Substitutions in a minibinder against a pentapeptide repeat protein

The starting design was a helical minibinder of 70 residues, modelled with its third and fourth helices lying against loops of a pentapeptide repeat-containing protein from Alphaproteobacteria. Every structure and binding outcome described here was computed, not measured.

Target sequence: MHTIAKHHEEVLDLSGAFIRRTNLDGANLAKANLTGADCTNVSFRGANFSGAILDGTILRGADLSDAIGLDKAQLSKAIIDKSTVLPNYLR

Starting binder: DQEEEEVFDKLSKEEMLTIIQLMIKFAEKNGMKNLAEVLKFLLKEFKKQKDLKEARKIAKNIMKIFKKNV

Modelled complex:
Amino acid sequence: MHTIAKHHEEVLDLSGAFIRRTNLDGANLAKANLTGADCTNVSFRGANFSGAILDGTILRGADLSDAIGLDKAQLSKAIIDKSTVLPNYLR
Amino acid sequence: DQEEEEVFDKLSKEEMLTIIQLMIKFAEKNGMKNLAEVLKFLLKEFKKQKDLKEARKIAKNIMKIFKKNV
């Protein structure tokens, strides 16, 4: 049952992934596990982060402009700095 | 995982490209749309790399992501 349900609601495991300087604009990362992923300088413009797990995710220099479904609770668990570009609704 | 990373150290860029394309085809065939999408984004970055060391880093990461989701 779990496996069949996951095929319809695909949930990515990107935990610990090294994705630096990649363009992921518009990517569907809903509910994705990004725990500990290195997303330094990744472009996530318009990407869907609804329900994504950002615990320890490195987002230094990442561009989250127009990202969908981010909230402050998710981001409080991520590693961000002044170089991280946040969507307007979280500024 | 370390042995798979060492195999990538022996591959040409074209061989790595072929392997990545097969992973994407596998994901598409099995209805893994979000995985296929992420791998396609990473493949674009892989193709841009002129430095074989940098391309190899991306390819190794693609393999790790593929294995976690397949």

On binder helix 3, K33, N34 and L35 made backbone hydrogen bonds to target E10, while N34, L35 and V38 gathered around target L12. Binder E37, F41, L42 and E45 lay along the target stretch from T22 to N28. On helix 4, N61 and N69 hydrogen-bonded to the target backbone, I65 rested on target L14 and A17, and K68 reached target D13 and S15. All substitutions below were made in the binder.

Step 1. The substitution was E to Q at position 37, where the glutamate touched target A27 and hydrogen-bonded to the backbone of N28. It was predicted to diminish binding, so the starting design remained the running best. The glutamine instead met target L24 and the backbone of N23, suggesting that the binder had shifted into a less favorable position.

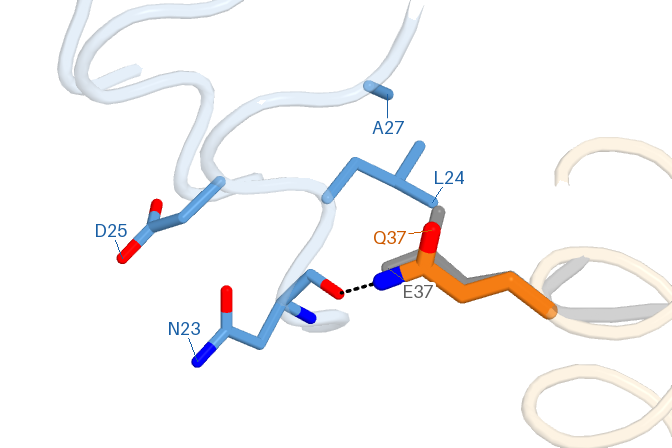
E to Q at position 37, with the old binder overlaid on the new pose, the old side chain gray, the new one orange, and target N23, L24, D25 and A27 blue. In every panel, a dashed line is a polar contact in that particular model; the description keeps to bonds found in a majority of the models.

Step 2. This step combined M to I at position 32, L to R at 35 and L to F at 42. The methionine grazed target E10, and the leucines lay against target L12 and T22, respectively. The result was a large predicted loss. No reliable pose emerged to explain it, though placing a charge beside the nonpolar target L12 may have contributed.

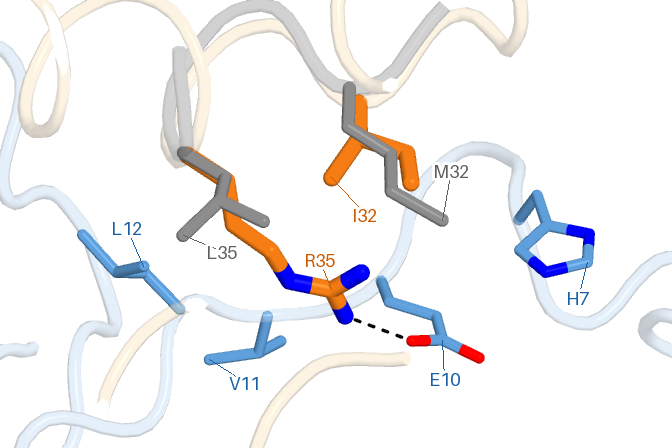
L to R at position 35 and M to I at 32, near target H7, E10, V11 and L12.

Step 3. L to K at position 42 replaced the leucine resting on target T22. This design was predicted to bind far worse, and it could not be placed on the target with confidence. As the only substitution, it suggested that the position needed nonpolar character, perhaps because a lysine there would lose water without finding a countercharge.

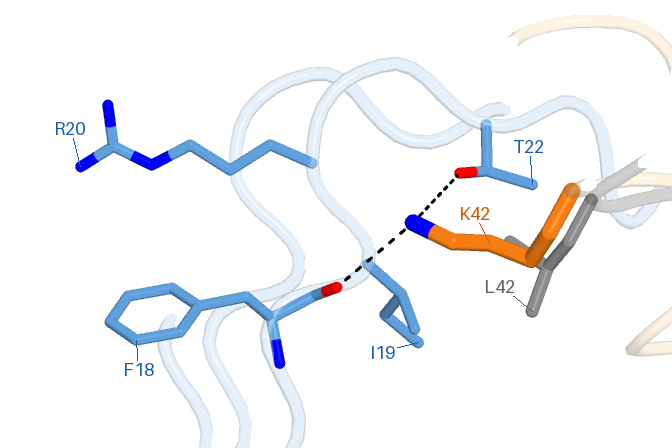
L to K at position 42, beside target F18, I19, R20 and T22.

Step 4. The substitutions were L to F at position 42, E to R at 45 and N to D at 69. The first two old residues touched target T22, and the asparagine hydrogen-bonded to the backbone of target D13. The calculation strongly disfavored the set and gave no dependable pose. Repulsion between the new aspartate and target D13 was one possible cause.

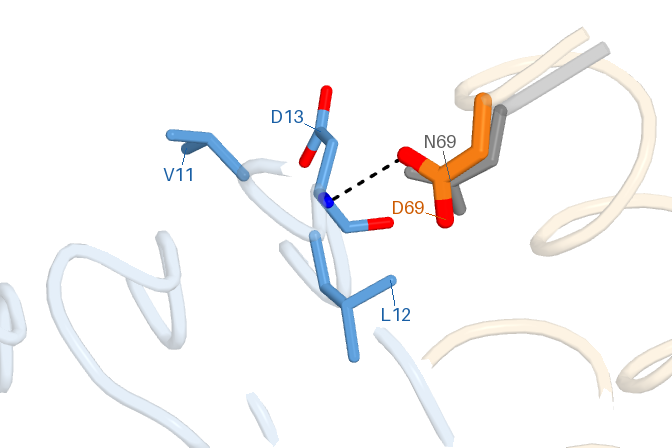
N to D at position 69, with target V11, L12 and D13.

Step 5. M to K at position 32 came with N to Q at 34 and E to N at 45. The methionine grazed target E10, the asparagine contacted target E10, L12 and N28, and the glutamate touched target T22. The combination was predicted to boost binding and became the running best. Binder Q34 hydrogen-bonded to the backbone of target N28 and A30, binder N45 bonded to target T22, and binder K68 gained a salt bridge with target D13. The new lysine had no lasting contact. Glutamine's extra reach may have helped, but its share was not isolated.

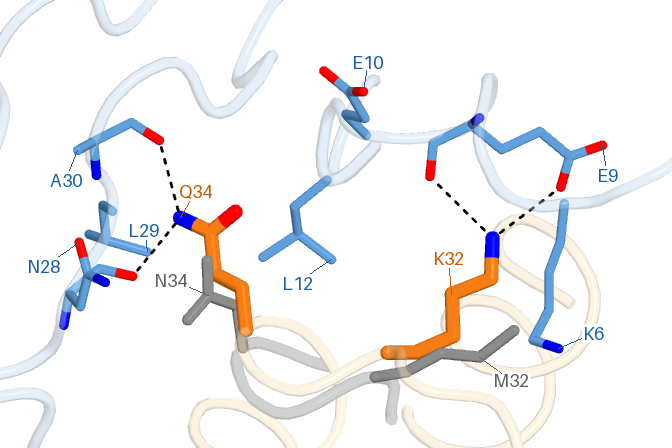
N to Q at position 34 and M to K at 32, with target E10, L12, N28 and A30.

Step 6. L to Y at position 35, K to T at 48 and N to K at 69 were made together. The leucine touched target L12, the lysine had no regular partner, and the asparagine bonded to the backbone of target D13. They were expected to hurt binding greatly. The tyrosine picked up a bond to that backbone, but binder K69 made no lasting contact and binder I65 left target A17. The bulky ring may have displaced helix 4.

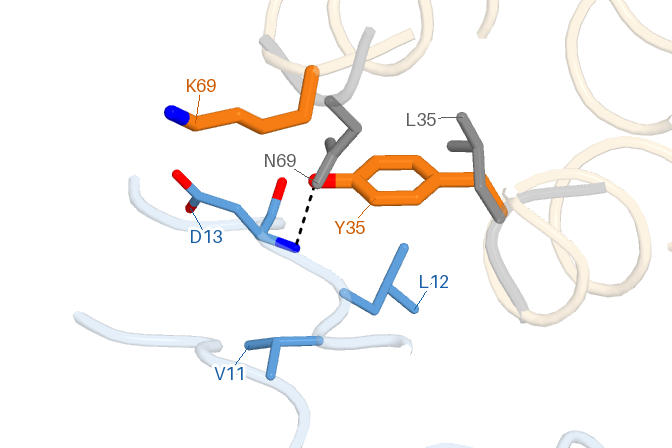
L to Y at position 35 and N to K at 69, near target V11, L12 and D13.

Step 7. This step made F to N at position 41, N to Q at 61 and N to L at 69. The phenylalanine covered target L24 and A27, and the asparagines bonded to the backbone of target F18 and D13. A large predicted loss followed. Binder Q61 kept its bond and binder N45 gained one to the backbone of target R20. However, binder N41 no longer touched target A27, and leucine's side chain could not hydrogen-bond to target D13. Either loss could have mattered.

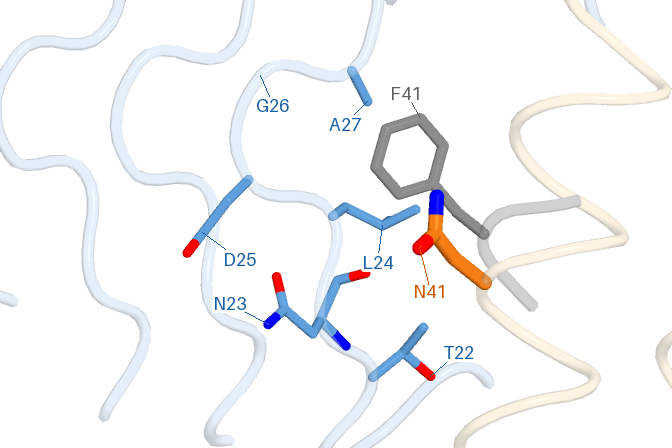
F to N at position 41, against the target stretch from T22 to A27.

Step 8. The substitutions were N to D at position 45, K to T at 68 and N to S at 69. The asparagines bonded to target T22 and the D13 backbone, while the lysine held target D13 by a salt bridge and S15 by hydrogen bonds. The design was predicted to bind much worse. All three new residues still made hydrogen bonds, but the salt bridge and the bonds to target S15 were gone, a plausible cost of the short, neutral threonine.

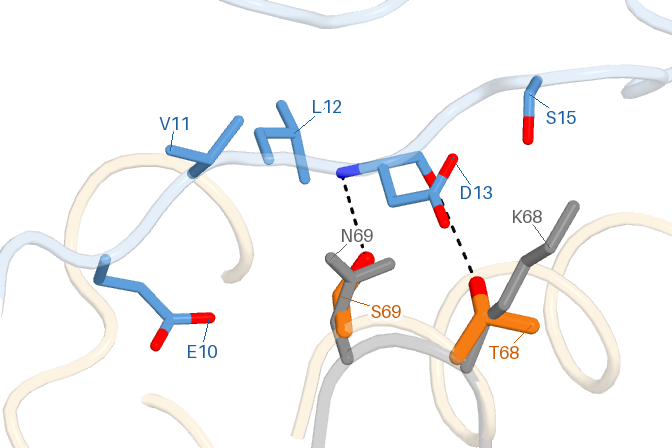
N to S at position 69 and K to T at 68, with target L12, D13 and S15.

Step 9. N to Q at position 30 accompanied Q to L at 34 and L to H at 42. Binder N30 had no regular contact, Q34 bonded to the backbone of target N28 and A30, and binder L42 brushed target I19 and T22. The set was strongly disfavored by the calculation. The histidine reached the backbone of target F18, but the new leucine could not replace glutamine's side-chain bonds. The bond to target T22 and the salt bridge to target D13 also disappeared, so lost polar contacts probably outweighed the new ones.

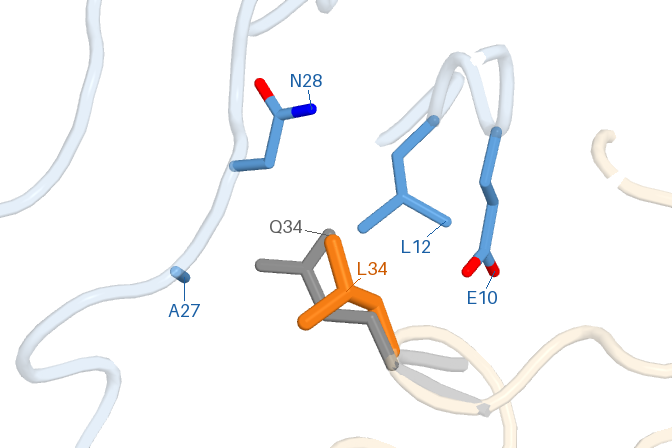
Q to L at position 34, with the old binder overlaid on the new pose, near target E10, L12, A27 and N28.

Step 10. Q to N at position 34, L to Q at 35 and K to H at 68 replaced two residues touching target L12 and the lysine paired with target D13. They were predicted to diminish binding sharply. Binder N34 bonded to target N28 but not A30, and binder Q35 set a polar group beside target L12. The histidine touched target D13 without a salt bridge. Contacts with target T22 and A27 were lost too, suggesting a broadly loosened interface.

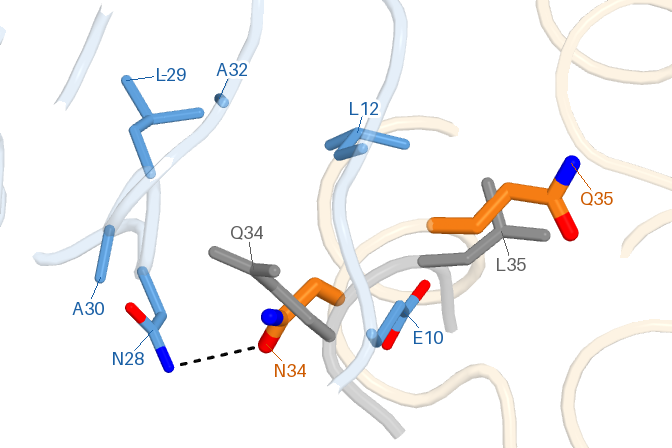
Q to N at position 34 and L to Q at 35, with target E10, L12, N28 and A30.

Step 11. L to A at position 35 shortened a side chain lying against target L12. This brought a predicted loss. Alanine scarcely reached that residue, binder N45 lost its bond to target T22, and binder I65 left target A17. Leucine's nonpolar bulk apparently helped seat the binder beyond its immediate neighborhood.

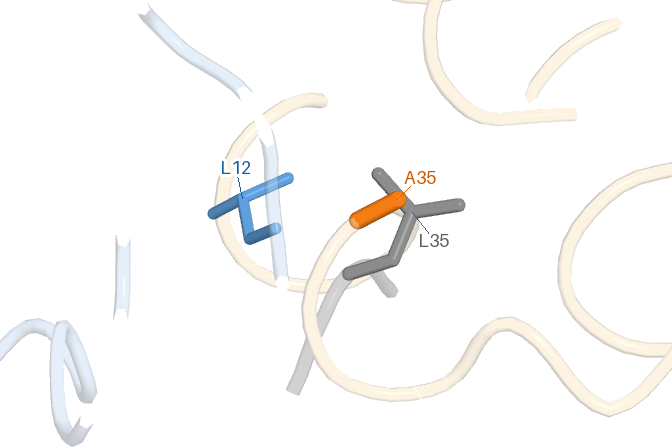
L to A at position 35, beside target L12.

Step 12. This step combined F to Y at position 41, L to V at 42 and N to F at 61. The phenylalanine covered target L24 and A27, the leucine brushed target I19 and T22, and the asparagine bonded to the backbone of target F18. Binding was predicted to be far worse. The tyrosine bonded to the backbone of target G26 but left L24, which the valine only grazed. Binder F61 touched target I19 with no hydrogen bond, and contacts with target T22 and A17 lapsed. Uncovering target L24 and losing the backbone bond may both have contributed.

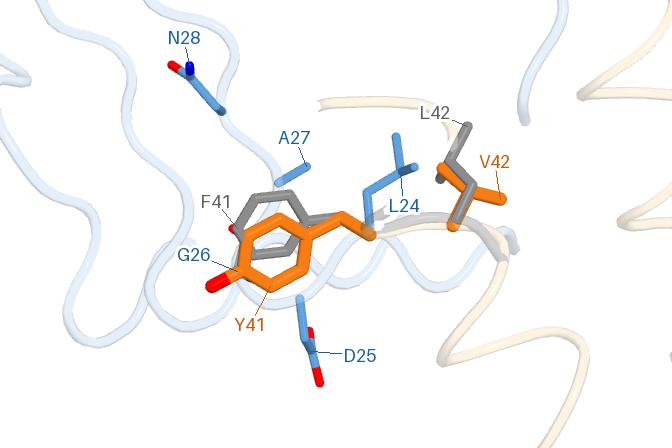
F to Y at position 41 and L to V at 42, with the old binder overlaid on the new pose, along target L24 to N28.

Step 13. N to R at position 61 replaced the asparagine that touched target F18 and bonded to its backbone. The calculation disfavored it. Arginine kept both interactions, so the local contacts did not explain the result, although binder N45 did lose its bond to target T22.

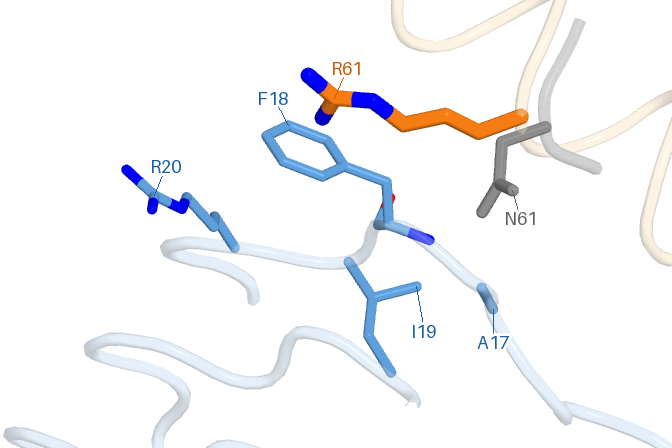
N to R at position 61, with target A17, F18, I19 and R20.

Step 14. The substitutions were E to Q at position 37, F to L at 41 and M to Y at 63. Of the old residues, only the phenylalanine consistently touched the target, at L24 and A27. The design was predicted to bind better and became the running best. Leucine kept both contacts, and glutamine touched target A27 and bonded to the backbone of G26 and N28. The tyrosine found no partner, and the bond to target T22 was lost. The new backbone bonds may have helped, but the same glutamine was disfavored in step 1, so any benefit probably depended on the surrounding residues.

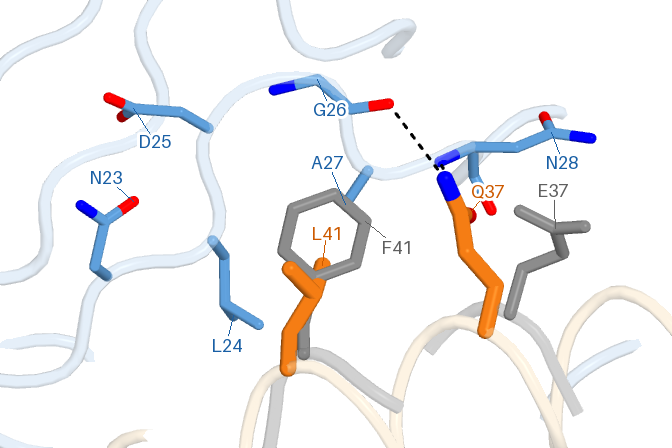
F to L at position 41 and E to Q at 37, along target N23 to N28.

Step 15. K to R at position 33 came with Q to W at 34 and K to N at 68. Binder K33 and Q34 made backbone bonds to target E10, the glutamine also bonded to target N28 and A30, and binder K68 held target D13 and S15. The predicted loss was large. The bonds to target E10 survived, but tryptophan lacked the glutamine's other bonds and asparagine hardly reached target D13. New contacts with target I19 and T22 apparently could not compensate.

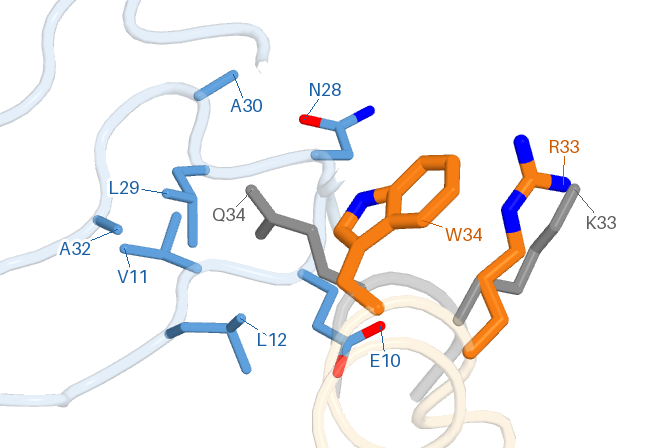
Q to W at position 34 and K to R at 33, near target E10, L12, N28 and A30.

Step 16. K to E at position 33 reversed the charge of a residue whose backbone bonded to target E10. Predicted binding was essentially unchanged, and the running best kept its lysine. The glutamate had no lasting contact, suggesting that neither that bond nor the positive charge mattered much.

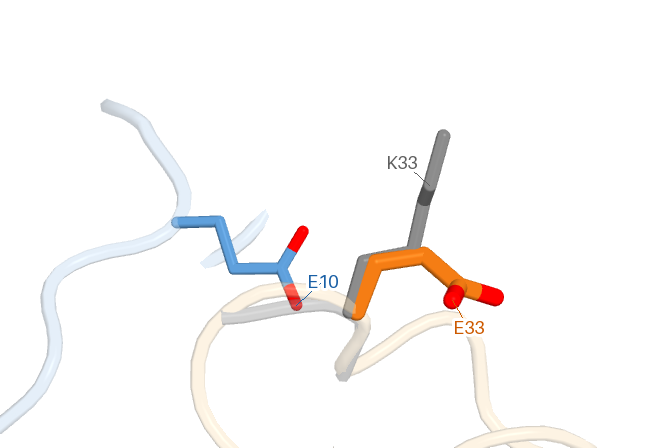
K to E at position 33, beside target E10.

Step 17. This step made Q to G at position 34, L to V at 35 and N to E at 69. The first two old residues contacted target E10 and L12, the glutamine also reached target N28 and A30, and the asparagine bonded to target D13. The set was expected to hurt binding severely. Without a trustworthy pose, the cause remained uncertain. Glycine and valine may have weakened helix 3, and glutamate may have repelled target D13.

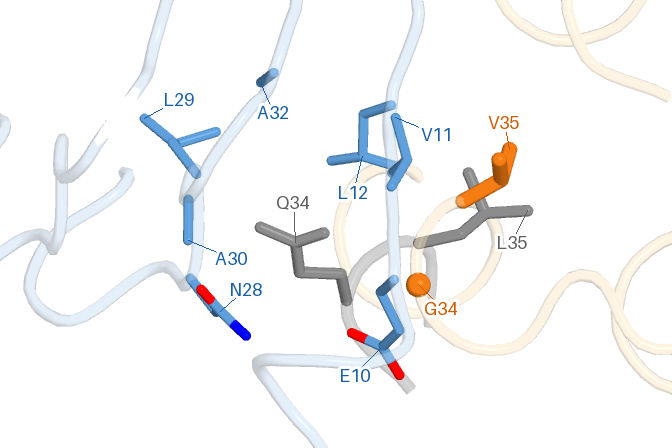
Q to G at position 34 and L to V at 35, with target E10, L12, N28 and A30.

Step 18. K to H at position 33, Q to S at 34 and N to Y at 61 were made together. The lysine bonded to target E10, the glutamine to target E10, N28 and A30, and the asparagine to target F18. The design was predicted to bind worse. The bonds to target E10 remained, and serine bonded to target N28 but missed L12 and A30. Tyrosine touched target F18 without a hydrogen bond. A weaker hold on the target backbone was a likely cause.

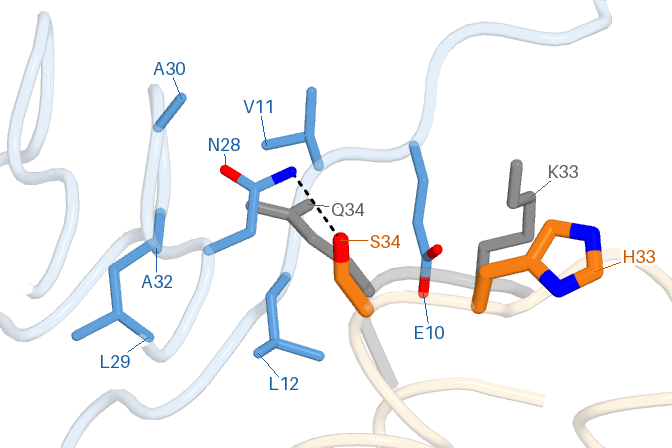
Q to S at position 34 and K to H at 33, near target E10, L12, N28 and A30.

Step 19. I to L at position 58 altered a helix 4 residue with no regular target contact. It was favored by the calculation and carried forward. The leucine only brushed target T22, too little to explain the predicted gain, though leucine's greater preference for helices may have played a part.

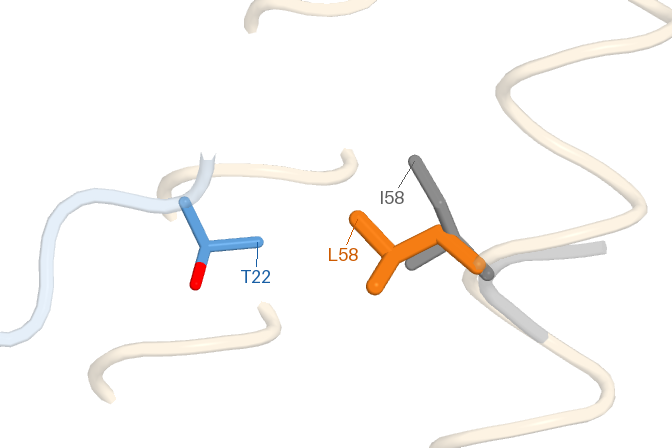
I to L at position 58, beside target T22.

The design from step 19 was the best overall. It carried the substitutions of steps 5, 14 and 19 and was predicted to bind far better than the start. Its confidently modelled interface included a salt bridge from binder E54 to target R21, while binder K68 touched target D13 without the earlier salt bridge.

Final binder: DQEEEEVFDKLSKEEMLTIIQLMIKFAEKNGKKQLAQVLKLLLKNFKKQKDLKEARKLAKNIYKIFKKNV

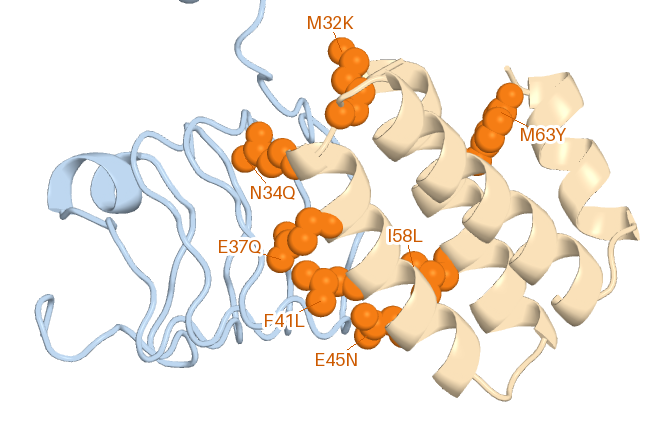
The final complex, with the target pale blue, the binder pale orange and side chains that differ from the start as orange spheres.

Against this target, the predictions favored a binder that covered the loops' nonpolar side chains and offered amides to their exposed backbone. Binder L35 and V38 covered target L12, binder L41 and L42 covered target L24, and binder I65 rested on target L14 and A17. Glutamines at binder positions 34 and 37 reached the backbone of target G26, N28 and A30. Asparagines at 45, 61 and 69 reached that of target N23, F18 and D13, and lysine at 68 spanned target D13 and S15.

The clearest things to avoid, each disfavored on its own, were lysine at binder position 42, alanine at 35 and arginine at 61. Glutamine at 37 was favored only in company with other substitutions. The predictions also argued against replacing binder Q34, K68 or N69, or putting a polar group at 41, although that evidence came entirely from combined substitutions.